The starting design is an antibody Fv set against the ferredoxin subunit of vanillate O-demethylase from Actinomycetes.

Target sequence: MTEHAPASFEIELRRTGVVRVVPADRTALEIVRQELPHAEFNCLQGECGACVATVLDGIPDHRDTVLSQRARDAGKRVILCVSRSLTPRLAVDL

Starting design: VH: QITLKESGPTLVKPTQTLTLTCTFSGFSLSTSFISVSWIRQPPGKALEWLALIDSGDRKVNNPSLKSRLTVTKDTSKNQVVLTMTNMDPVDTATYYCARSGNGEGLGYWGQGTLVTVSS VL: DIQMTQSPSSLSTSVGDRVTITCRASQGILDFLAWYQQKPGKAPKLLIYEASSLASGVASRFSGSGSGTDFTFTISSLQPEDVATYFCQQRLSSPSTFGQGTKLEIK

Co-folded model of the target and the binder:
Amino acid sequence: MTEHAPASFEIELRRTGVVRVVPADRTALEIVRQELPHAEFNCLQGECGACVATVLDGIPDHRDTVLSQRARDAGKRVILCVSRSLTPRLAVDL
Amino acid sequence: QITLKESGPTLVKPTQTLTLTCTFSGFSLSTSFISVSWIRQPPGKALEWLALIDSGDRKVNNPSLKSRLTVTKDTSKNQVVLTMTNMDPVDTATYYCARSGNGEGLGYWGQGTLVTVSS
Amino acid sequence: DIQMTQSPSSLSTSVGDRVTITCRASQGILDFLAWYQQKPGKAPKLLIYEASSLASGVASRFSGSGSGTDFTFTISSLQPEDVATYFCQQRLSSPSTFGQGTKLEIK
Repeated sequence: MTEHAPASFEIELRRTGVVRVVPADRTALEIVRQELPHAEFNCLQGECGACVATVLDGIPDHRDTVLSQRARDAGKRVILCVSRSLTPRLAVDL
Repeated sequence: QITLKESGPTLVKPTQTLTLTCTFSGFSLSTSFISVSWIRQPPGKALEWLALIDSGDRKVNNPSLKSRLTVTKDTSKNQVVLTMTNMDPVDTATYYCARSGNGEGLGYWGQGTLVTVSS
Repeated sequence: DIQMTQSPSSLSTSVGDRVTITCRASQGILDFLAWYQQKPGKAPKLLIYEASSLASGVASRFSGSGSGTDFTFTISSLQPEDVATYFCQQRLSSPSTFGQGTKLEIK
């Protein structure tokens, strides 16, 4: 059932100029690092800010515990190691 | 009203294992975007973050202490438990548990418990 | 680990004065910074998060600014109840780390 399983989505790396699929069993950070091997990370648990990215378009599905509620509501930041997308595509400033 | 309270022994001997319990009310650790951290403060010194556990059972330990620390939760009892092995006099500190407020910073703190490590 | 260095280590000033405390990170932390107040024998109290956002229930005389490596905490008009030690905390990188504190007194 699609409501109970994580859905795949597309991540657009706007400055890099590519669009990639984030499969249900992979994190956005894993996919980004295939294109940008030096992308920042640290805890990988959504508890620090090291893998934060600026959102240019789309609505994040926030699963972190480091962004404030106001930051999550604004939708301008996403924690790539745990968060996903509520829209079919999420564009980030990478 | 959100409250947290630390409980456990106030005196331990070197090499013993410390077990501290954080009992909280006014929130549940099953709620999204919530985490509980353990922080200590040696007398007259800076705060040192030890570990956290979140609503999704994700855990992060301070790497300098990670082999000594275990954090667990019992959501039904509103408790988080810290276990720290091989205590040493340098571990003498006030130990706090704290919840992140609004998903940012440590907005709610327990009163702290002083743990002294001495022969 | 990211080291947080506060300045000054202590400060003595008069009621009504403007107080400024700085915090410098050893590497960039964006705006993932919080400020705390701690009175003797008490737990810290969160004042500022995300470098500049006022925590709920905190008086408007407290403010924060900065991003990257250099951060400033300000009390616009010092009150007697503001005597305390103030700490910054970075949350960009694990382990989260705290400044050594600034002790504020009234002369």

Every structure and binding effect here is predicted by computer, not measured. Binder residues carry H: or L: for the heavy or light chain, and target residues have no prefix. Numbering runs sequentially along each chain and follows no antibody scheme.

The Fv sits mainly on two stretches of the target, Asn42 to Val52 and His62 to Arg72, both largely loops. H:Arg58 spans them by hydrogen bonding to the backbone of Gln45 and Arg63, while H:Leu52 and H:Val60 rest against Glu47. On the light chain, L:Phe32 covers a nonpolar patch, L:Arg91 and L:Leu92 pair with the backbone around Gly49, and L:Asp31 forms a salt bridge with Arg77.

## H:F33D

Is H:F33D harmful or helpful to the complex with the target? It is predicted to be harmful. In CDR-H1, H:Phe33 lies against His62 and Arg72. Aspartate makes a salt bridge with Arg72 but gives up that packing, and L:Phe32 also loses touch with Val52. The charge pair apparently cannot replace a broad aromatic face, so phenylalanine stays.

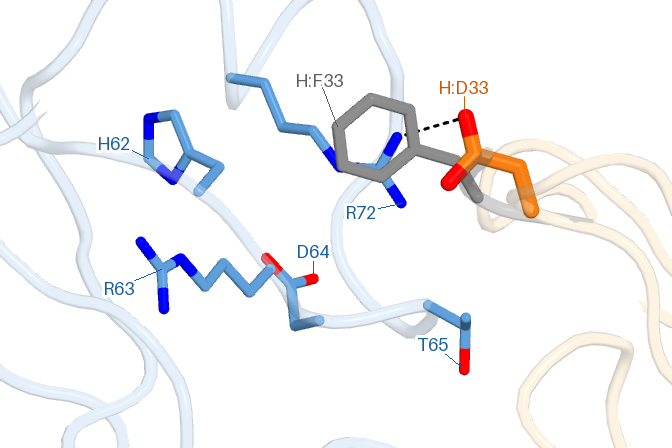
H:F33D, with the old side chain in gray, the new one in orange, and target residues including His62 and Arg72 in blue. The close-ups each come from a single predicted structure, whose polar contacts are dashed; only those that persist from model to model count as bonds in the text.

## L:L92F

Could L:L92F give the binder a tighter hold on the target? Yes, the modelled hold is tighter. Leucine and phenylalanine at this CDR-L3 position both press against Gly49 and Ala50 and form backbone hydrogen bonds with them. The unchanged contacts do not explain the gain, though a flat ring may cover these small residues better. This mutant becomes the best design so far.

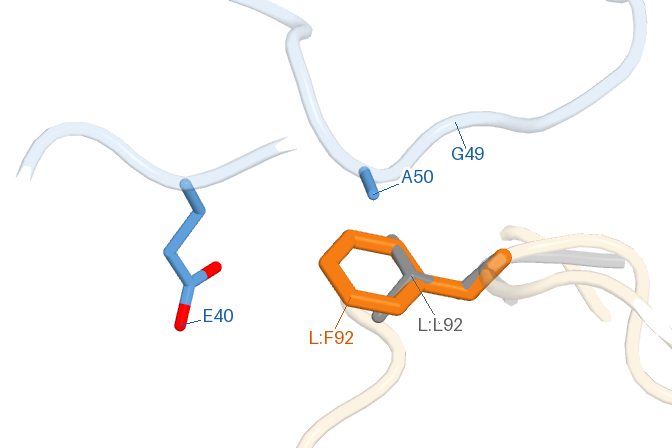
L:L92F beside the target's Glu40, Gly49 and Ala50.

## H:S35N

Is the H:S35N mutant better, worse or the same for binding as the best design so far? The prediction is about the same. H:Ser35 in CDR-H1 has no consistent contact with the target, while asparagine reaches Thr65 with a hydrogen bond. That bond may only repay the cost of taking the amide out of water. The change is not kept.

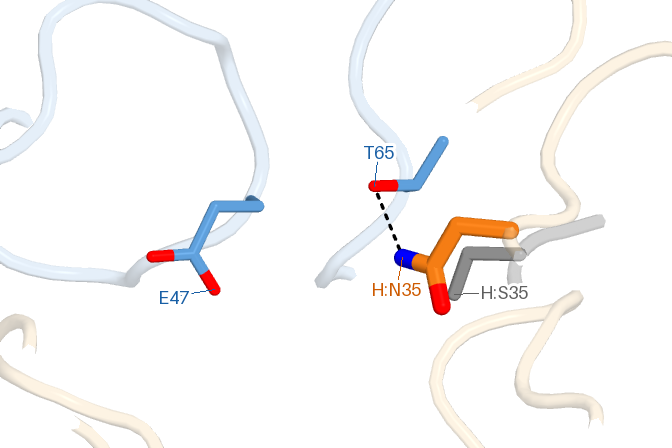
H:S35N with the target's Glu47 and Thr65.

## H:E104D

Does H:E104D harm or help the complex? Neither; its computed effect is roughly neutral. H:Glu104 in CDR-H3 rests on Ser68, whereas the shorter aspartate only grazes Ser68 and Gln69. This packing seems to matter little, at least while the negative charge is preserved. Glutamate remains.

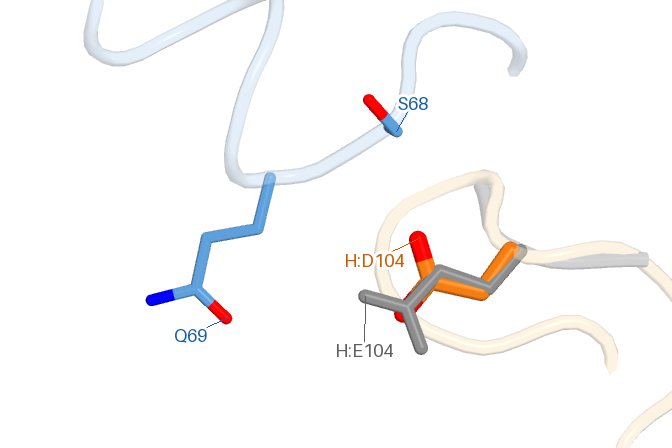
H:E104D near the target's Ser68 and Gln69.

## H:G103L

Could H:G103L tighten the binder's hold? No, a looser hold is expected. H:Gly103 in CDR-H3 skims Thr65 through Ser68 as well as Arg72, and leucine brushes only Ser68 and Gln69. H:Asn102 loses the hydrogen bond it makes to Arg72 in the best design so far, although new bonds join the H:Gly101 backbone to Arg72 and L:Tyr49 to Arg70. The loop may need glycine's small size or flexibility to sit well, and glycine is retained.

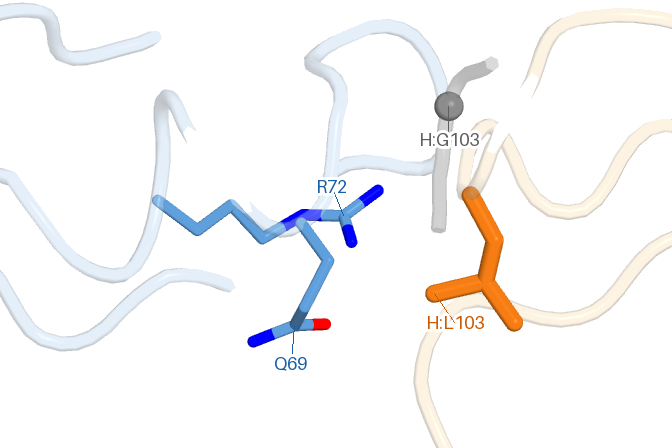
H:G103L near the target's Gln69 and Arg72, with the old binder laid onto the new pose.

## H:R58F

How does the H:R58F mutant compare with the best design so far? Its predicted binding is far worse. H:Arg58 in CDR-H2 lies along Gln45 and hydrogen bonds to the backbone of Gln45 and Arg63. Phenylalanine cannot donate those bonds, which plausibly contributes, but the mutant cannot be placed reliably on the target and its contacts are unknown. Arginine stays.

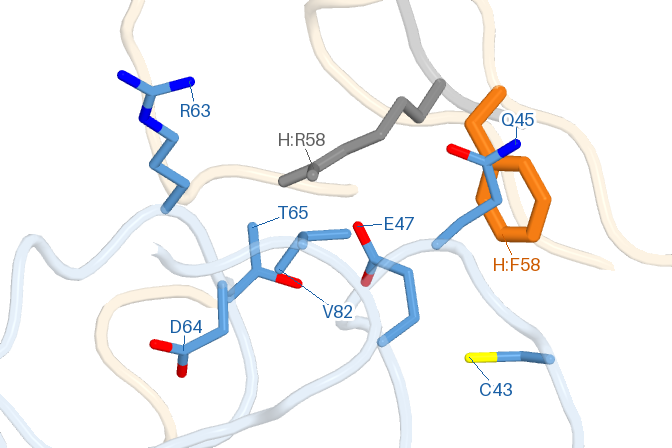
H:R58F with target residues including Gln45, Arg63 and Val82.

## H:I34T

Is H:I34T harmful or helpful? Neither; it is modelled as roughly neutral. Isoleucine and threonine at this CDR-H1 position both make only glancing contact with Thr65, so the added hydroxyl probably has little to offer the target. The design keeps isoleucine.

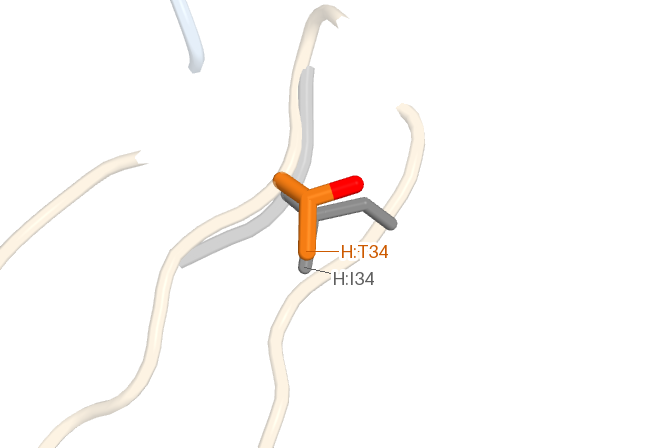
H:I34T, with no target residue close enough to be drawn.

## L:E50R

Might L:E50R give a firmer grip on the target? No, the predicted grip is far looser. L:Glu50 in CDR-L2 hydrogen bonds to Ser68. With arginine there is no trustworthy pose from which to read contacts. One possibility is that the change both removes a hydrogen bond acceptor and brings positive charge too near Arg77. It is discarded.

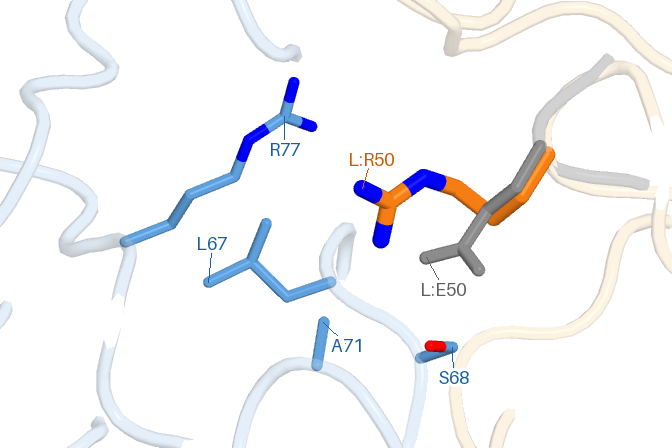
L:E50R laid onto the earlier design's pose, with the target's Leu67, Ser68, Ala71 and Arg77.

## H:R58E

Does the H:R58E mutant bind better, worse or the same as the best design so far? Worse, by prediction. Glutamate still leans on Gln45, but the hydrogen bonds to the Gln45 and Arg63 backbone disappear. A carboxylate cannot donate to backbone carbonyls, and packing alone seems insufficient here. H:Arg58 remains.

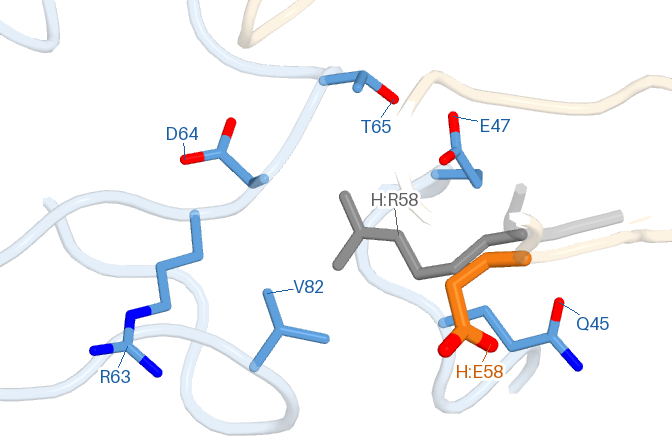
H:R58E with target residues including Gln45, Glu47 and Arg63.

## H:S35Y

Would H:S35Y hurt or help the complex? Neither; the computed result is about level. Tyrosine extends far enough to pack against Thr65, where serine makes no lasting contact. Since asparagine also reaches Thr65 without benefit, this position appears tolerant but unrewarding. Serine stays.

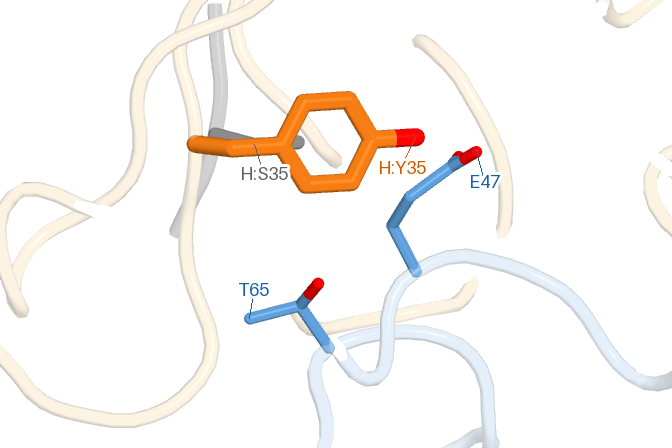
H:S35Y beside the target's Glu47 and Thr65.

## H:D54L

Could H:D54L strengthen the hold on the target? No, the modelled hold is looser. H:Asp54 in CDR-H2 lies near the like-charged Glu47 in the starting design, but in the best design so far it simply rests on Thr65, as does leucine. These contacts leave the loss unexplained, though aspartate may support the loop's shape or suit a water-exposed spot. The change is dropped.

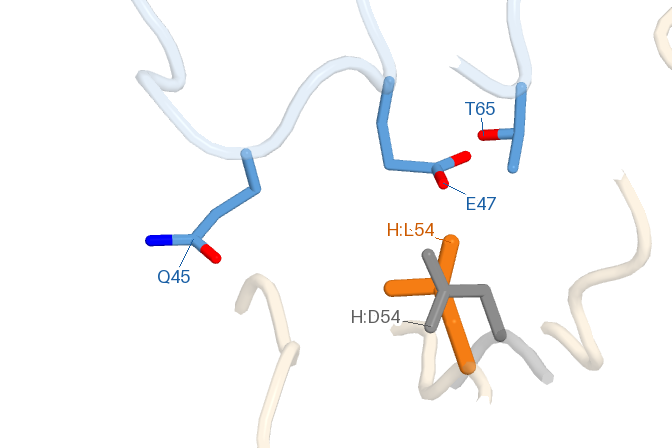
H:D54L with the target's Gln45, Glu47 and Thr65.

## H:S32R

Is the H:S32R mutant better, worse or no different at binding? It is predicted to be better. H:Ser32 in CDR-H1 has no stable partner on the target. The longer arginine hydrogen bonds to the His62 backbone and packs against Met1, while L:Ser53 gains a hydrogen bond to Arg70. A donor with enough reach to find the backbone likely accounts for part of the gain. H:S32R is carried forward with L:L92F.

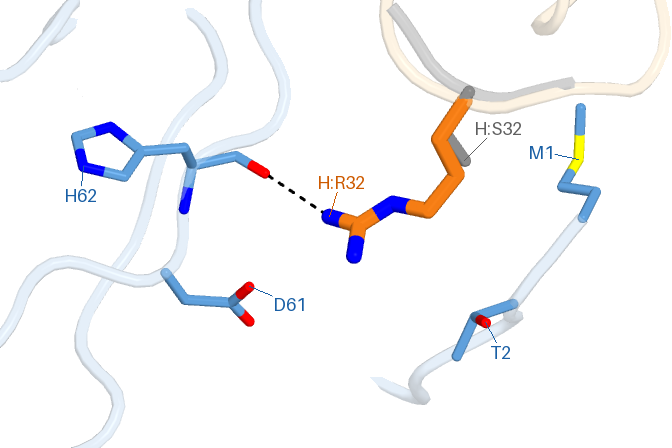
H:S32R among the target's Met1, Thr2, Asp61 and His62.

## L:F32W

Is L:F32W harmful or helpful to the complex? Very harmful, according to the prediction. L:Phe32 in CDR-L1 covers Gly49, Val52, Val66 and Leu67. Tryptophan touches the same residues, but the backbone hydrogen bond between L:Arg91 and Gly49 is lost. The larger ring may wedge the target away from CDR-L3. Phenylalanine is kept.

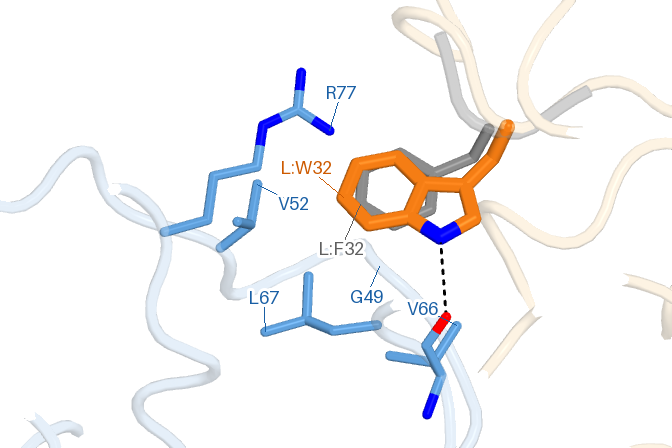
L:F32W with target residues including Gly49, Val52, Val66 and Leu67.

## H:R58G

Can H:R58G give the binder a tighter hold? No, the computed hold loosens. Glycine makes only faint contact with Gln45, giving up arginine's packing and its bonds to the target backbone. Glycine, glutamate and phenylalanine differ widely, yet all lack a side-chain donor, which suggests why arginine fares best. It stays in place.

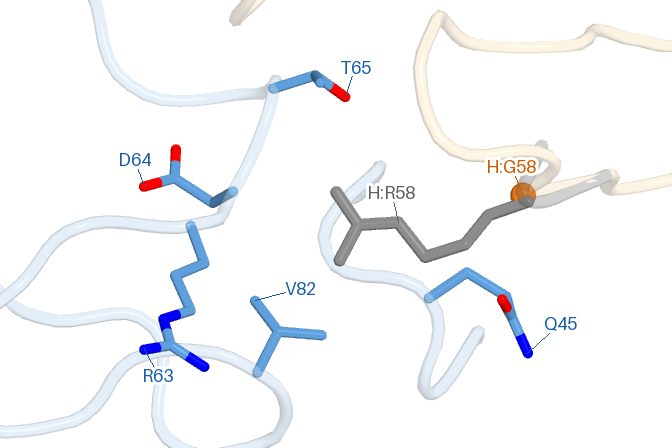
H:R58G near target residues including Gln45 and Arg63.

## H:I34V

Where does the H:I34V mutant stand against the best design so far? Its expected binding is about the same. Valine, like isoleucine, scarcely meets Thr65. Together with the threonine result, this suggests that the side chain contributes little to the interface. The change is not adopted.

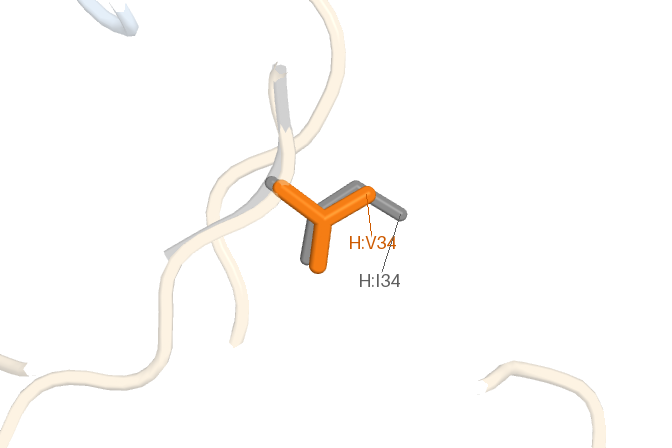
H:I34V, with no target residue near enough to appear.

## H:S100N

Does H:S100N harm or help the complex? It is predicted to help. H:Ser100 in CDR-H3 makes no persistent contact, whereas asparagine hydrogen bonds to the Thr65 backbone. The backbone of H:Asn102 also gains a bond to Arg72. The longer amide seems to bridge a gap and may settle the loop against the target. This change joins the best design so far.

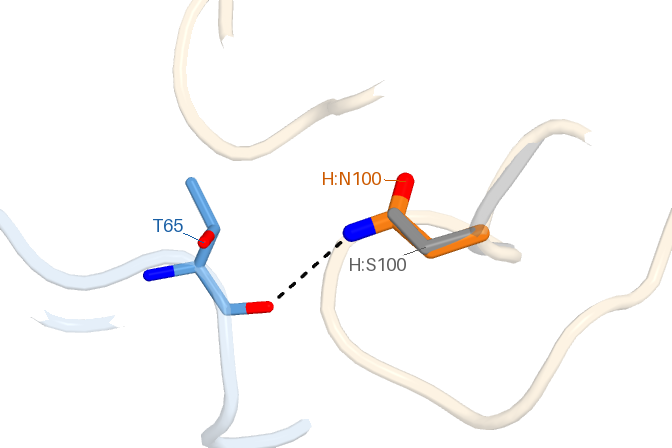
H:S100N beside the target's Thr65.

## H:E104R

Could H:E104R tighten the grip on the target? No, a much looser grip is predicted. Glutamate rests on Ser68, but arginine finds no steady partner. The H:Asn102 backbone loses its bond to Arg72, and H:Asp54 ends up near the like-charged Glu47. Since aspartate is tolerated here, positive charge or extra bulk is a likelier cause than lost packing. Glutamate stays.

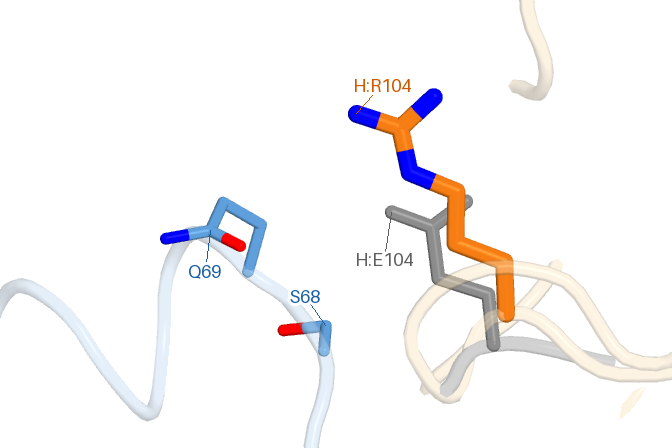
H:E104R with the target's Ser68 and Gln69.

## The resulting design

The best design overall combines L:L92F, H:S32R and H:S100N. It is predicted to bind far better than the starting design, and its interface is modelled with confidence.

Final design: VH: QITLKESGPTLVKPTQTLTLTCTFSGFSLSTRFISVSWIRQPPGKALEWLALIDSGDRKVNNPSLKSRLTVTKDTSKNQVVLTMTNMDPVDTATYYCARNGNGEGLGYWGQGTLVTVSS VL: DIQMTQSPSSLSTSVGDRVTITCRASQGILDFLAWYQQKPGKAPKLLIYEASSLASGVASRFSGSGSGTDFTFTISSLQPEDVATYFCQQRFSSPSTFGQGTKLEIK

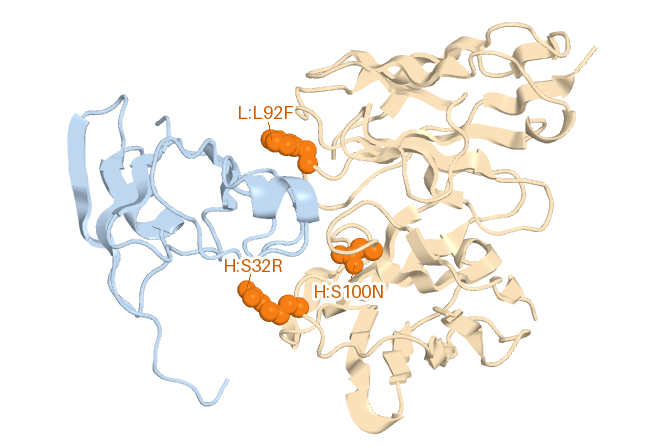
The whole final complex, with the target in pale blue, the binder in pale orange, and the side chains that differ from the start as orange spheres.

## What this target wants

The predictions favor side chains that donate hydrogen bonds to the backbone of the target's loops: H:Arg58 to Gln45 and Arg63, H:Arg32 to His62, and H:Asn100 to Thr65. They also favor well-fitted aromatic rings, with H:Phe33 against His62 and Arg72, L:Phe92 over Gly49 and Ala50, and L:Phe32 on the patch around Val66 and Leu67. The preferred design preserves the backbone pairing of CDR-L3 with Gly49, the bond from L:Glu50 to Ser68, and the salt bridge from L:Asp31 to Arg77, although no mutant tests that bridge.

The predictions argue against replacing H:Arg58, trading H:Phe33 for an acid, enlarging L:Phe32, or putting leucine in place of H:Gly103 or H:Asp54. They strongly disfavor arginine in place of L:Glu50 or H:Glu104, both near the arginine-rich stretch that follows Ser68. The changes tried at H:Ile34 and H:Ser35 make little computed difference, even when they add a contact, so a new contact alone is weak evidence of a better design.